# Mutating an antibody against an integron-associated effector binding protein

The antibody Fv covers a largely helical surface of an integron-associated effector binding protein domain-containing protein from Bacteria candidate phyla. A helix carrying both polar and hydrophobic side chains runs through the site, beside a loop, the start of another helix and a patch of aromatic residues.

Target: MKNIISGLFVRTTNENNKASEDLGNLWGEFIQKDLKSEFGENIVSPLVYVVYTNYENDFKKGDYDVYLGFKVKEKTSDFPSIFVEEEKFQIFEFDYNSVEDIAEAWKKIWAMTDLPRKYSFDLEEYDFENKKFKIYISLK

Starting antibody: VH: EVKLLESGGGLVQPGGSQKLSCAASGFTFSDYVMSWVRQAPGKGLEWIGEIYPDGILKNYTPSLKDKFIISRDNAKNTLYLQMSKVRSEDTALYYCARLSFGENSYWGQGTTLTVSS VL: DIVMTQAAFSNPVTLGTSASISCRSSKSLADLGPYAGLYWYLQKPGQSPQLLIYQISNRASGVPDRFSSSGSGTDFTLRISRVEAEDVGVYYCAQRTPISVTFGGGTKLEIK

Here is the predicted structure of the unmutated complex.
Amino acid sequence: MKNIISGLFVRTTNENNKASEDLGNLWGEFIQKDLKSEFGENIVSPLVYVVYTNYENDFKKGDYDVYLGFKVKEKTSDFPSIFVEEEKFQIFEFDYNSVEDIAEAWKKIWAMTDLPRKYSFDLEEYDFENKKFKIYISLK
Amino acid sequence: EVKLLESGGGLVQPGGSQKLSCAASGFTFSDYVMSWVRQAPGKGLEWIGEIYPDGILKNYTPSLKDKFIISRDNAKNTLYLQMSKVRSEDTALYYCARLSFGENSYWGQGTTLTVSS
Amino acid sequence: DIVMTQAAFSNPVTLGTSASISCRSSKSLADLGPYAGLYWYLQKPGQSPQLLIYQISNRASGVPDRFSSSGSGTDFTLRISRVEAEDVGVYYCAQRTPISVTFGGGTKLEIK
Repeated sequence: MKNIISGLFVRTTNENNKASEDLGNLWGEFIQKDLKSEFGENIVSPLVYVVYTNYENDFKKGDYDVYLGFKVKEKTSDFPSIFVEEEKFQIFEFDYNSVEDIAEAWKKIWAMTDLPRKYSFDLEEYDFENKKFKIYISLK
Repeated sequence: EVKLLESGGGLVQPGGSQKLSCAASGFTFSDYVMSWVRQAPGKGLEWIGEIYPDGILKNYTPSLKDKFIISRDNAKNTLYLQMSKVRSEDTALYYCARLSFGENSYWGQGTTLTVSS
Repeated sequence: DIVMTQAAFSNPVTLGTSASISCRSSKSLADLGPYAGLYWYLQKPGQSPQLLIYQISNRASGVPDRFSSSGSGTDFTLRISRVEAEDVGVYYCAQRTPISVTFGGGTKLEIK
């Protein structure tokens, strides 16, 4: 299956807590733009994806790219898109009740100092209907 | 140092109009969502609304959206609140704020609007 | 519409003891869509509000560790251990989404 994610884009950093602001703004834009209608039948599934990629360094320092959107059949010229390459992923599954669950999930992952992170692509996959999300961590 | 300075308050007659300003400095104003919050005398905080960096996307407390218009001039680092048909219940201290999703939150000192009959 | 409910006054506390301030939302954070969170603000007498807690349980920069917050769903609690005279003020909870902010009515901390 193709792994093209299309939607909105920001380049941000975890330094000085900038990512919290930029991601909140990105989600606000996502809610207001109604991308589901824009993409129509090009959407592969109702799940919402966040893709982290193009890291300058790691989770502590440097800039990285963020895509927020839907998995689509084909790239469109009107919206940022990223092709997520086939990777070896460690998958973590969580219940979603609030943004704190997302932050706590990442804290747990960041505390796994033995996790051989590749920093190629990392994804969040949201199933809001079932109040669950998954985090995909690319491995060396 | 982040600074937010509101101005344009004062005395206004019922039914009148008023425009408040907030001068921002110490950060890249054009990167942030900005908010207006008010506090009537002896009352709690009431979020009025917000405006996104593009100056187009705006959200309001539903009961206030037809009464207030938020705008911004990114070239001047200035946030605005246009009020119309003001009433006595609009008497309040009006705060300019950058309400972060993270650990930072910045508020001005506020400007007082008094609507007298 | 979201309603955030707080009692107008805390139970009066003696300096050096603990205080708790409750906040209840009319809608669960899980039902407010993506990136919904809960925040606590303090307004000291004569001052602008200041952020204490962001995203349910995280202390803002410079906030002493005697402030803590917990909760989930609709029910949240701010705890202040070892209350000091400078903690006097009104505490507001706020529920924030990327497109809205709703403040509670505020709880005034009272010291015996």

Numbering is sequential along each chain, and residues not marked heavy or light belong to the target. All structures and effects on binding come from computation, not experiment.

At the start, heavy CDR-H2 and CDR-H3 lie along the helix from Glu21 to Gln32. Light CDR-L1 reaches Trp27, Phe128, Lys131 and the Tyr96–Ser98 loop. Each trial mutates the reference, the best design so far.

## Trial 1: heavy p.Ile56Ser, light p.Leu29Ser/p.Ala30Ser

This variant ranks far higher and becomes the reference. Light Ser29 keeps the leucine's contact with Ser98 and adds a hydrogen bond to the Asn97 backbone. Light Ser30 retains the backbone pairing with Asn97 and gains a hydrogen bond to Lys131. Small hydroxyl side chains plausibly suit this polar edge. Heavy position 56 has no steady contact before or after, and no mutation can be credited alone.

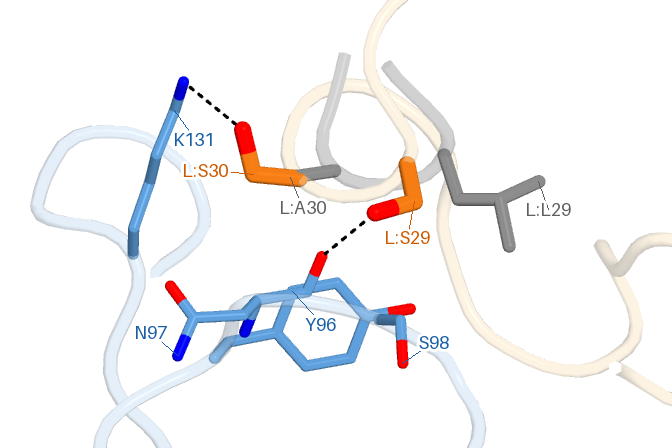
Light p.Leu29Ser/p.Ala30Ser near Asn97, Ser98 and Lys131, with old side chains gray, new ones orange and target residues blue. These views use one predicted model apiece and draw its polar contacts as dashes; the discussion ignores those that don't recur across predictions.

## Trial 2: heavy p.Phe101Leu, light p.Ser57Asn

Predicted affinity falls sharply, and the pair is discarded. In the reference, heavy Phe101 lies against Gly24 and light Ser57 hydrogen-bonds to Glu100. Leucine may cover the exposed helix backbone less well than a flat ring, but the variant has no reliable pose, and either mutation could be responsible.

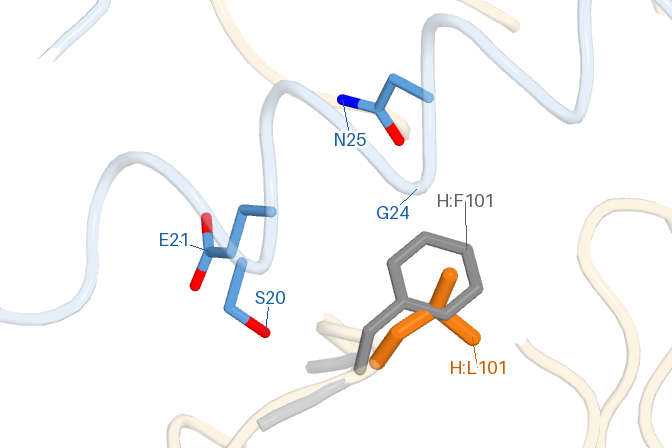
Heavy p.Phe101Leu beside Glu21, Gly24 and Asn25.

## Trial 3: heavy p.Gly102Leu/p.Glu103Leu

The variant scores far below the reference. The leucines touch Ser20 and Asn17, but heavy position 103 can no longer hydrogen-bond to Asn17. Heavy Ser100 and Phe101 also lose their hydrogen bonds to Glu21. Hydrophobic bulk appears a poor exchange for polar contacts here.

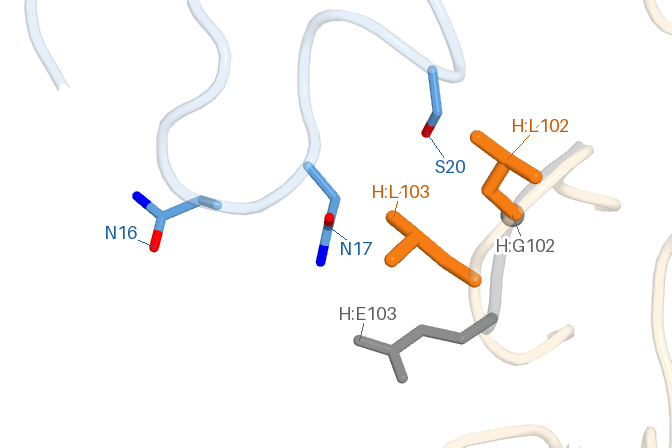
Heavy p.Gly102Leu/p.Glu103Leu near Asn16, Asn17 and Ser20.

## Trial 4: light p.Pro34Phe

Computed binding goes down steeply. Light Pro34 nestles among Trp27, Ile102, Tyr126 and Phe128, while its ring restrains the loop backbone. Phenylalanine is also hydrophobic, but may be too large or leave the loop too flexible. No dependable pose is available to distinguish these explanations.

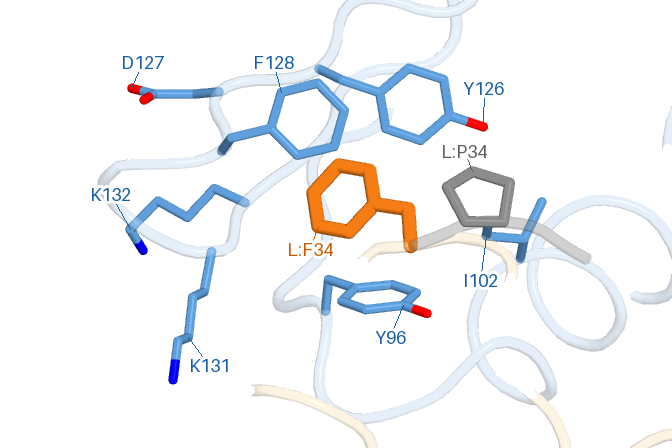
Light p.Pro34Phe among Tyr96, Ile102, Tyr126 and Phe128.

## Trial 5: light p.Ala36Ser

Predicted affinity rises, and the serine is carried forward. Both residues only graze Val99, and heavy Ser100 loses its hydrogen bond to Glu21, so the contacts do not explain the gain.

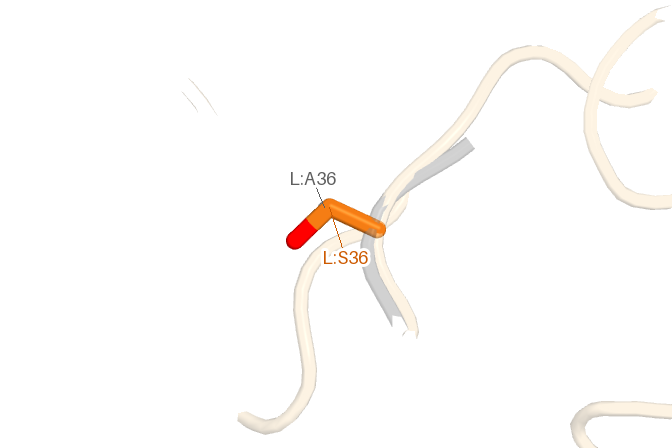
Light p.Ala36Ser, with no target residue close enough to draw.

## Trial 6: heavy p.Tyr32Arg, light p.Ser30Asp/p.Ile99Arg

This combination ranks much lower, without a trustworthy pose. It places charges where heavy Tyr32 rests on Glu21, light Ser30 bonds to Asn97 and Lys131, and light Ile99 lies against Gly28, Ile31 and Gln32. Arginine may be ill-suited to the hydrophobic Ile31 contact, though the mutations cannot be separated.

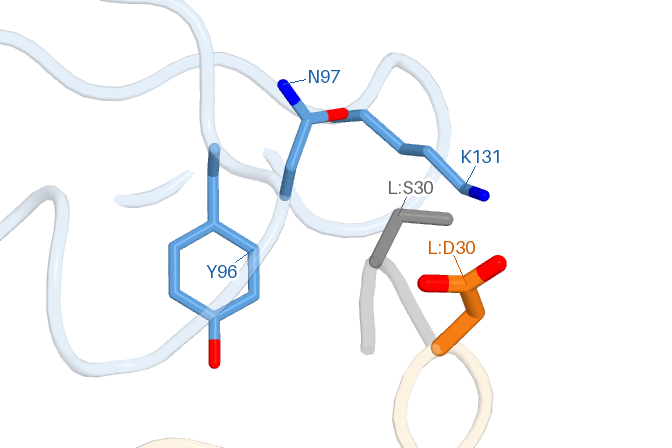
Light p.Ser30Asp near Tyr96, Asn97 and Lys131.

## Trial 7: light p.Tyr35Met

The predicted loss of affinity is large. Light Tyr35 spreads across Ser20, Leu23, Gly24 and Trp27, whereas methionine contacts Gln90, outside the original site. Contacts with Glu21 and Asn97 disappear too, suggesting that the broad aromatic ring helps hold the whole antibody in position.

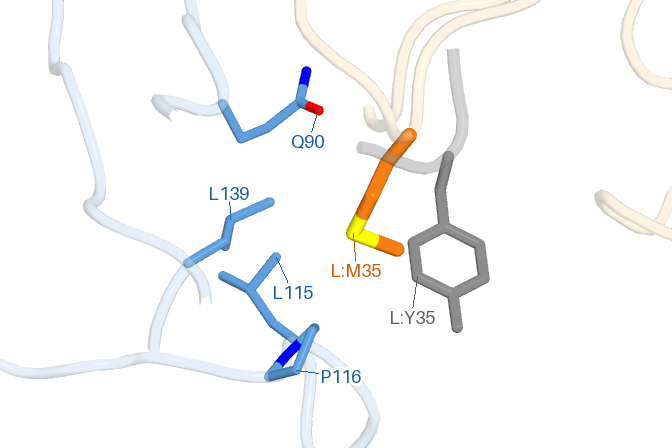
Light p.Tyr35Met near Gln90, Leu115 and Pro116, with the old binder laid onto the new pose.

## Trial 8: heavy p.Phe101Gly

The glycine variant scores well below the reference, a large drop. Its backbone still hydrogen-bonds to Glu21, but the ring's packing on Glu21 and Gly24 is gone, as is the bond from heavy Gly102 to Glu21. The side chain probably both covers the helix and steadies CDR-H3.

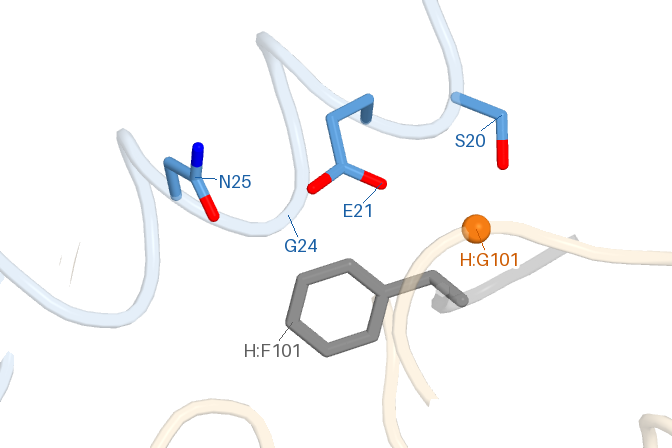
Heavy p.Phe101Gly beside Ser20, Glu21 and Gly24.

## Trial 9: heavy p.Val33Glu, light p.Pro34Met

Computed binding goes far down. Light Met34 touches the same residues as proline, and heavy Glu33, like valine, just brushes Asn25. Elsewhere, CDR-H3 loses contacts with Glu21. Lost proline rigidity or the new charge could be responsible; reaching the same neighbours is evidently not enough.

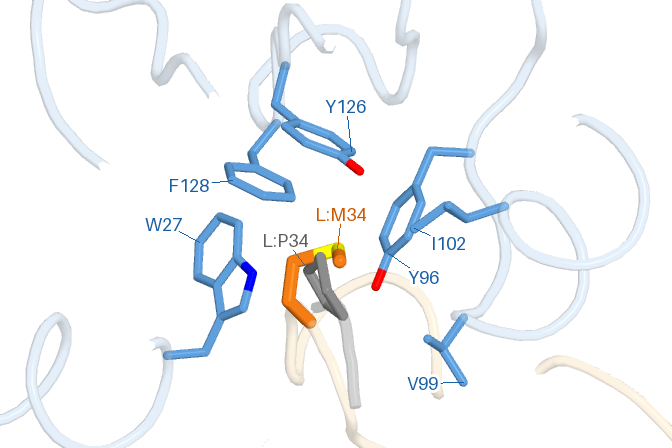
Light p.Pro34Met among Trp27, Ile102, Tyr126 and Phe128.

## Trial 10: heavy p.Asn59Lys, light p.Ser30Val/p.Tyr35Asn

The design ranks far lower, and its pose is uncertain. Light Val30 lacks a hydroxyl for Lys131, light Asn35 lacks the ring that covers Leu23 and Trp27, and heavy Lys59 adds charge at a marginal contact with Gln32. Trial 7 suggests that losing the tyrosine could suffice.

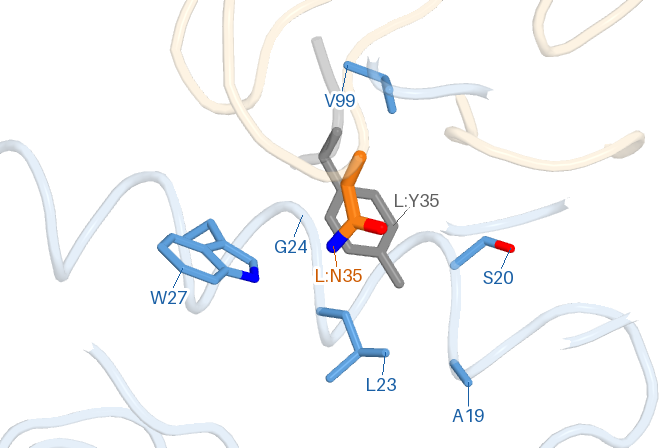
Light p.Tyr35Asn near Ser20, Leu23, Gly24 and Trp27.

## Trial 11: light p.Tyr35Leu

Predicted affinity falls heavily, again with no settled pose. Leucine is hydrophobic, but shorter than tyrosine and branched. As with methionine, the result suggests that the surface from Ser20 to Trp27 needs a broad, flat partner.

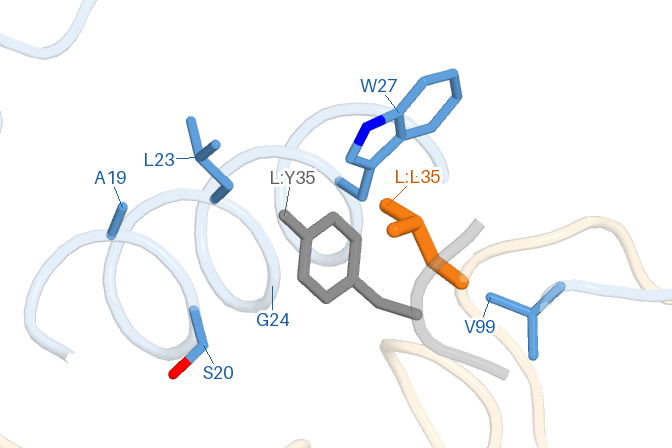
Light p.Tyr35Leu near Leu23, Gly24 and Trp27, with the variant laid onto the earlier design's pose.

## Trial 12: light p.Gly33Met/p.Ser57Lys

The variant ranks about level with the reference and is not retained. Light Met33 exchanges glycine's backbone hydrogen bond to Tyr96 for packing against Trp27, Phe30, Ile31 and Phe128. Light Lys57 trades a hydrogen bond to Glu100 for a salt bridge with Glu104, while light Ser30 loses its bond to Lys131. Gains and losses may cancel.

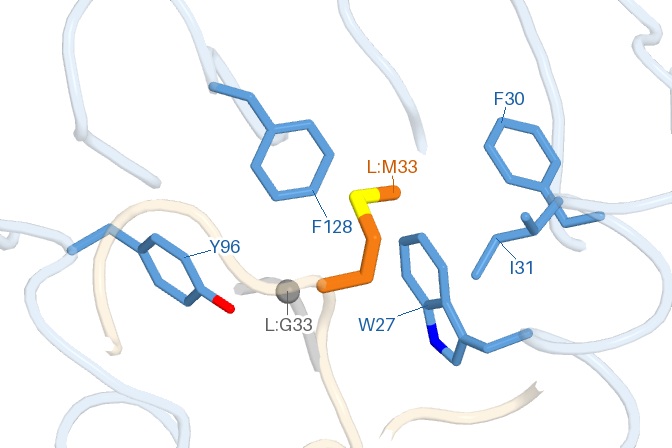
Light p.Gly33Met among Trp27, Phe30, Ile31 and Phe128.

## Trial 13: heavy p.Val33Leu, light p.Gly33Ala

This pair scores above the reference and replaces it. Light Ala33 gives up the hydrogen bond to Tyr96 and lightly touches Ile31 and Tyr96; heavy Leu33 still only skims Asn25. Heavy Tyr52 gains hydrogen bonds to the Asn25 and Glu29 backbones, and heavy Asn59 bonds to Gln32. The antibody may sit better on the helix, although similar bonds accompany no gain in trial 12, and neither mutation is tested alone.

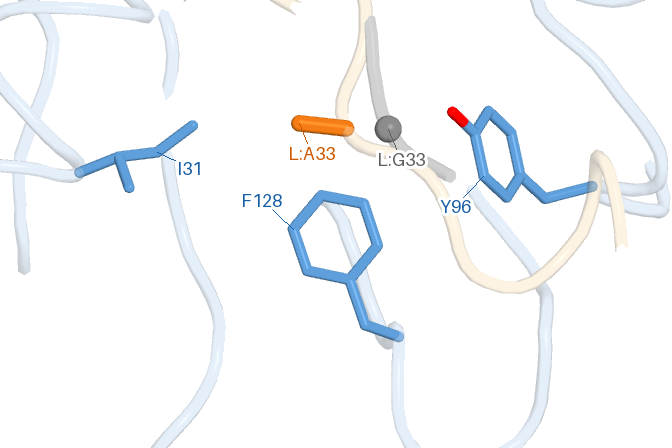
Light p.Gly33Ala near Ile31, Tyr96 and Phe128.

## Trial 14: light p.Asp31Thr

Computed binding goes down, so the aspartate stays. Light Asp31 forms a salt bridge with Lys131, whereas neutral threonine makes no lasting contact. The backbone bond from light Ser30 to Lys131 also goes, suggesting that the charge pair helps secure this part of the loop.

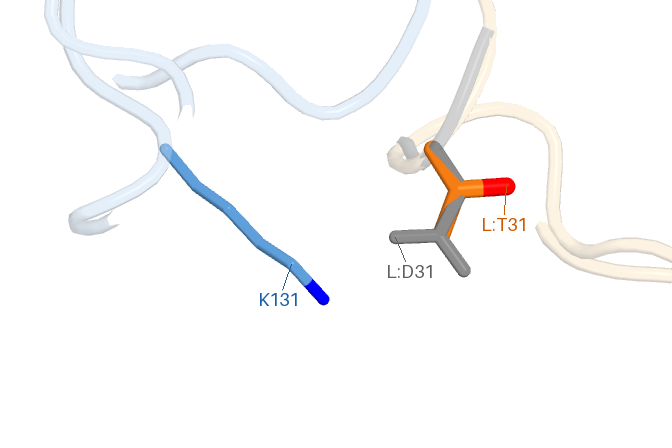
Light p.Asp31Thr beside Lys131.

## Trial 15: light p.Asp31Tyr/p.Tyr35Asp

The variant ranks far lower and yields no credible pose. It removes the charge partner of Lys131 and puts a carboxylate where tyrosine covers Leu23 and Trp27. Earlier trials at each position suggest that both mutations may contribute.

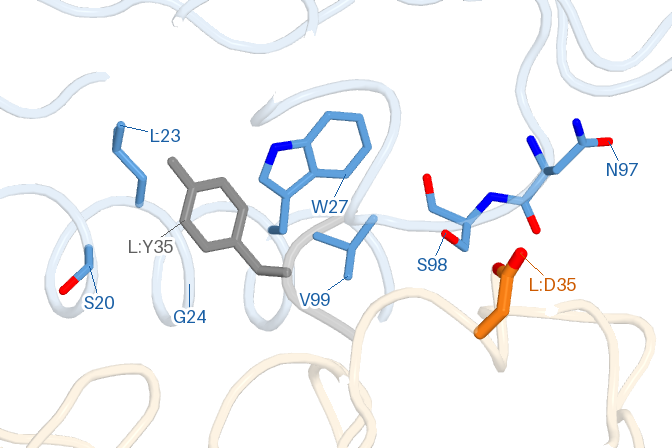
Light p.Tyr35Asp near Leu23, Gly24 and Trp27, with the variant laid onto the earlier design's pose.

## The resulting design

The best design comes from trial 13 and ranks far above the start, with a confidently predicted interface. It carries heavy p.Val33Leu/p.Ile56Ser and light p.Leu29Ser/p.Ala30Ser/p.Gly33Ala/p.Ala36Ser.

Final antibody: VH: EVKLLESGGGLVQPGGSQKLSCAASGFTFSDYLMSWVRQAPGKGLEWIGEIYPDGSLKNYTPSLKDKFIISRDNAKNTLYLQMSKVRSEDTALYYCARLSFGENSYWGQGTTLTVSS VL: DIVMTQAAFSNPVTLGTSASISCRSSKSSSDLAPYSGLYWYLQKPGQSPQLLIYQISNRASGVPDRFSSSGSGTDFTLRISRVEAEDVGVYYCAQRTPISVTFGGGTKLEIK

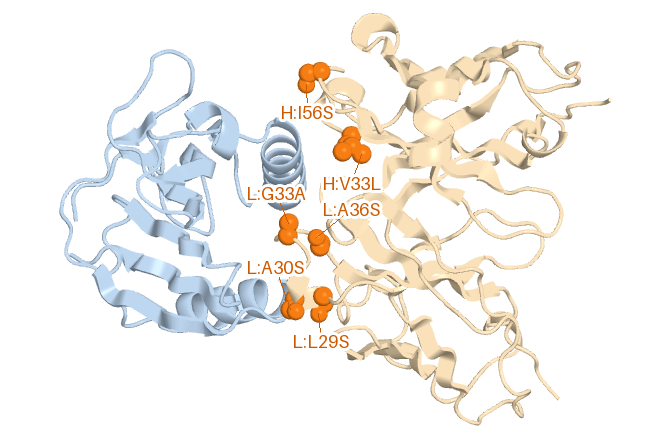
The final complex, with the target pale blue, the binder pale orange and side chains that differ from the start as orange spheres.

## What the target asks of a binder

The predictions favor flat aromatic side chains against the helix around Gly24, supplied by light Tyr35 and heavy Phe101, and a compact, rigid light Pro34 among Trp27, Ile102, Tyr126 and Phe128. At the polar edge they favor an acidic light Asp31 opposite Lys131 and, on evidence from combined mutations, serines at light 29 and 30 beside Asn97. CDR-H3 appears best left able to hydrogen-bond to Glu21.

They disfavor replacing light Tyr35 or heavy Phe101 with non-aromatic residues, enlarging light Pro34, neutralizing light Asp31, and putting leucines together at heavy 102 and 103. The computed gains come from modest substitutions around these anchors, with the anchors themselves left intact.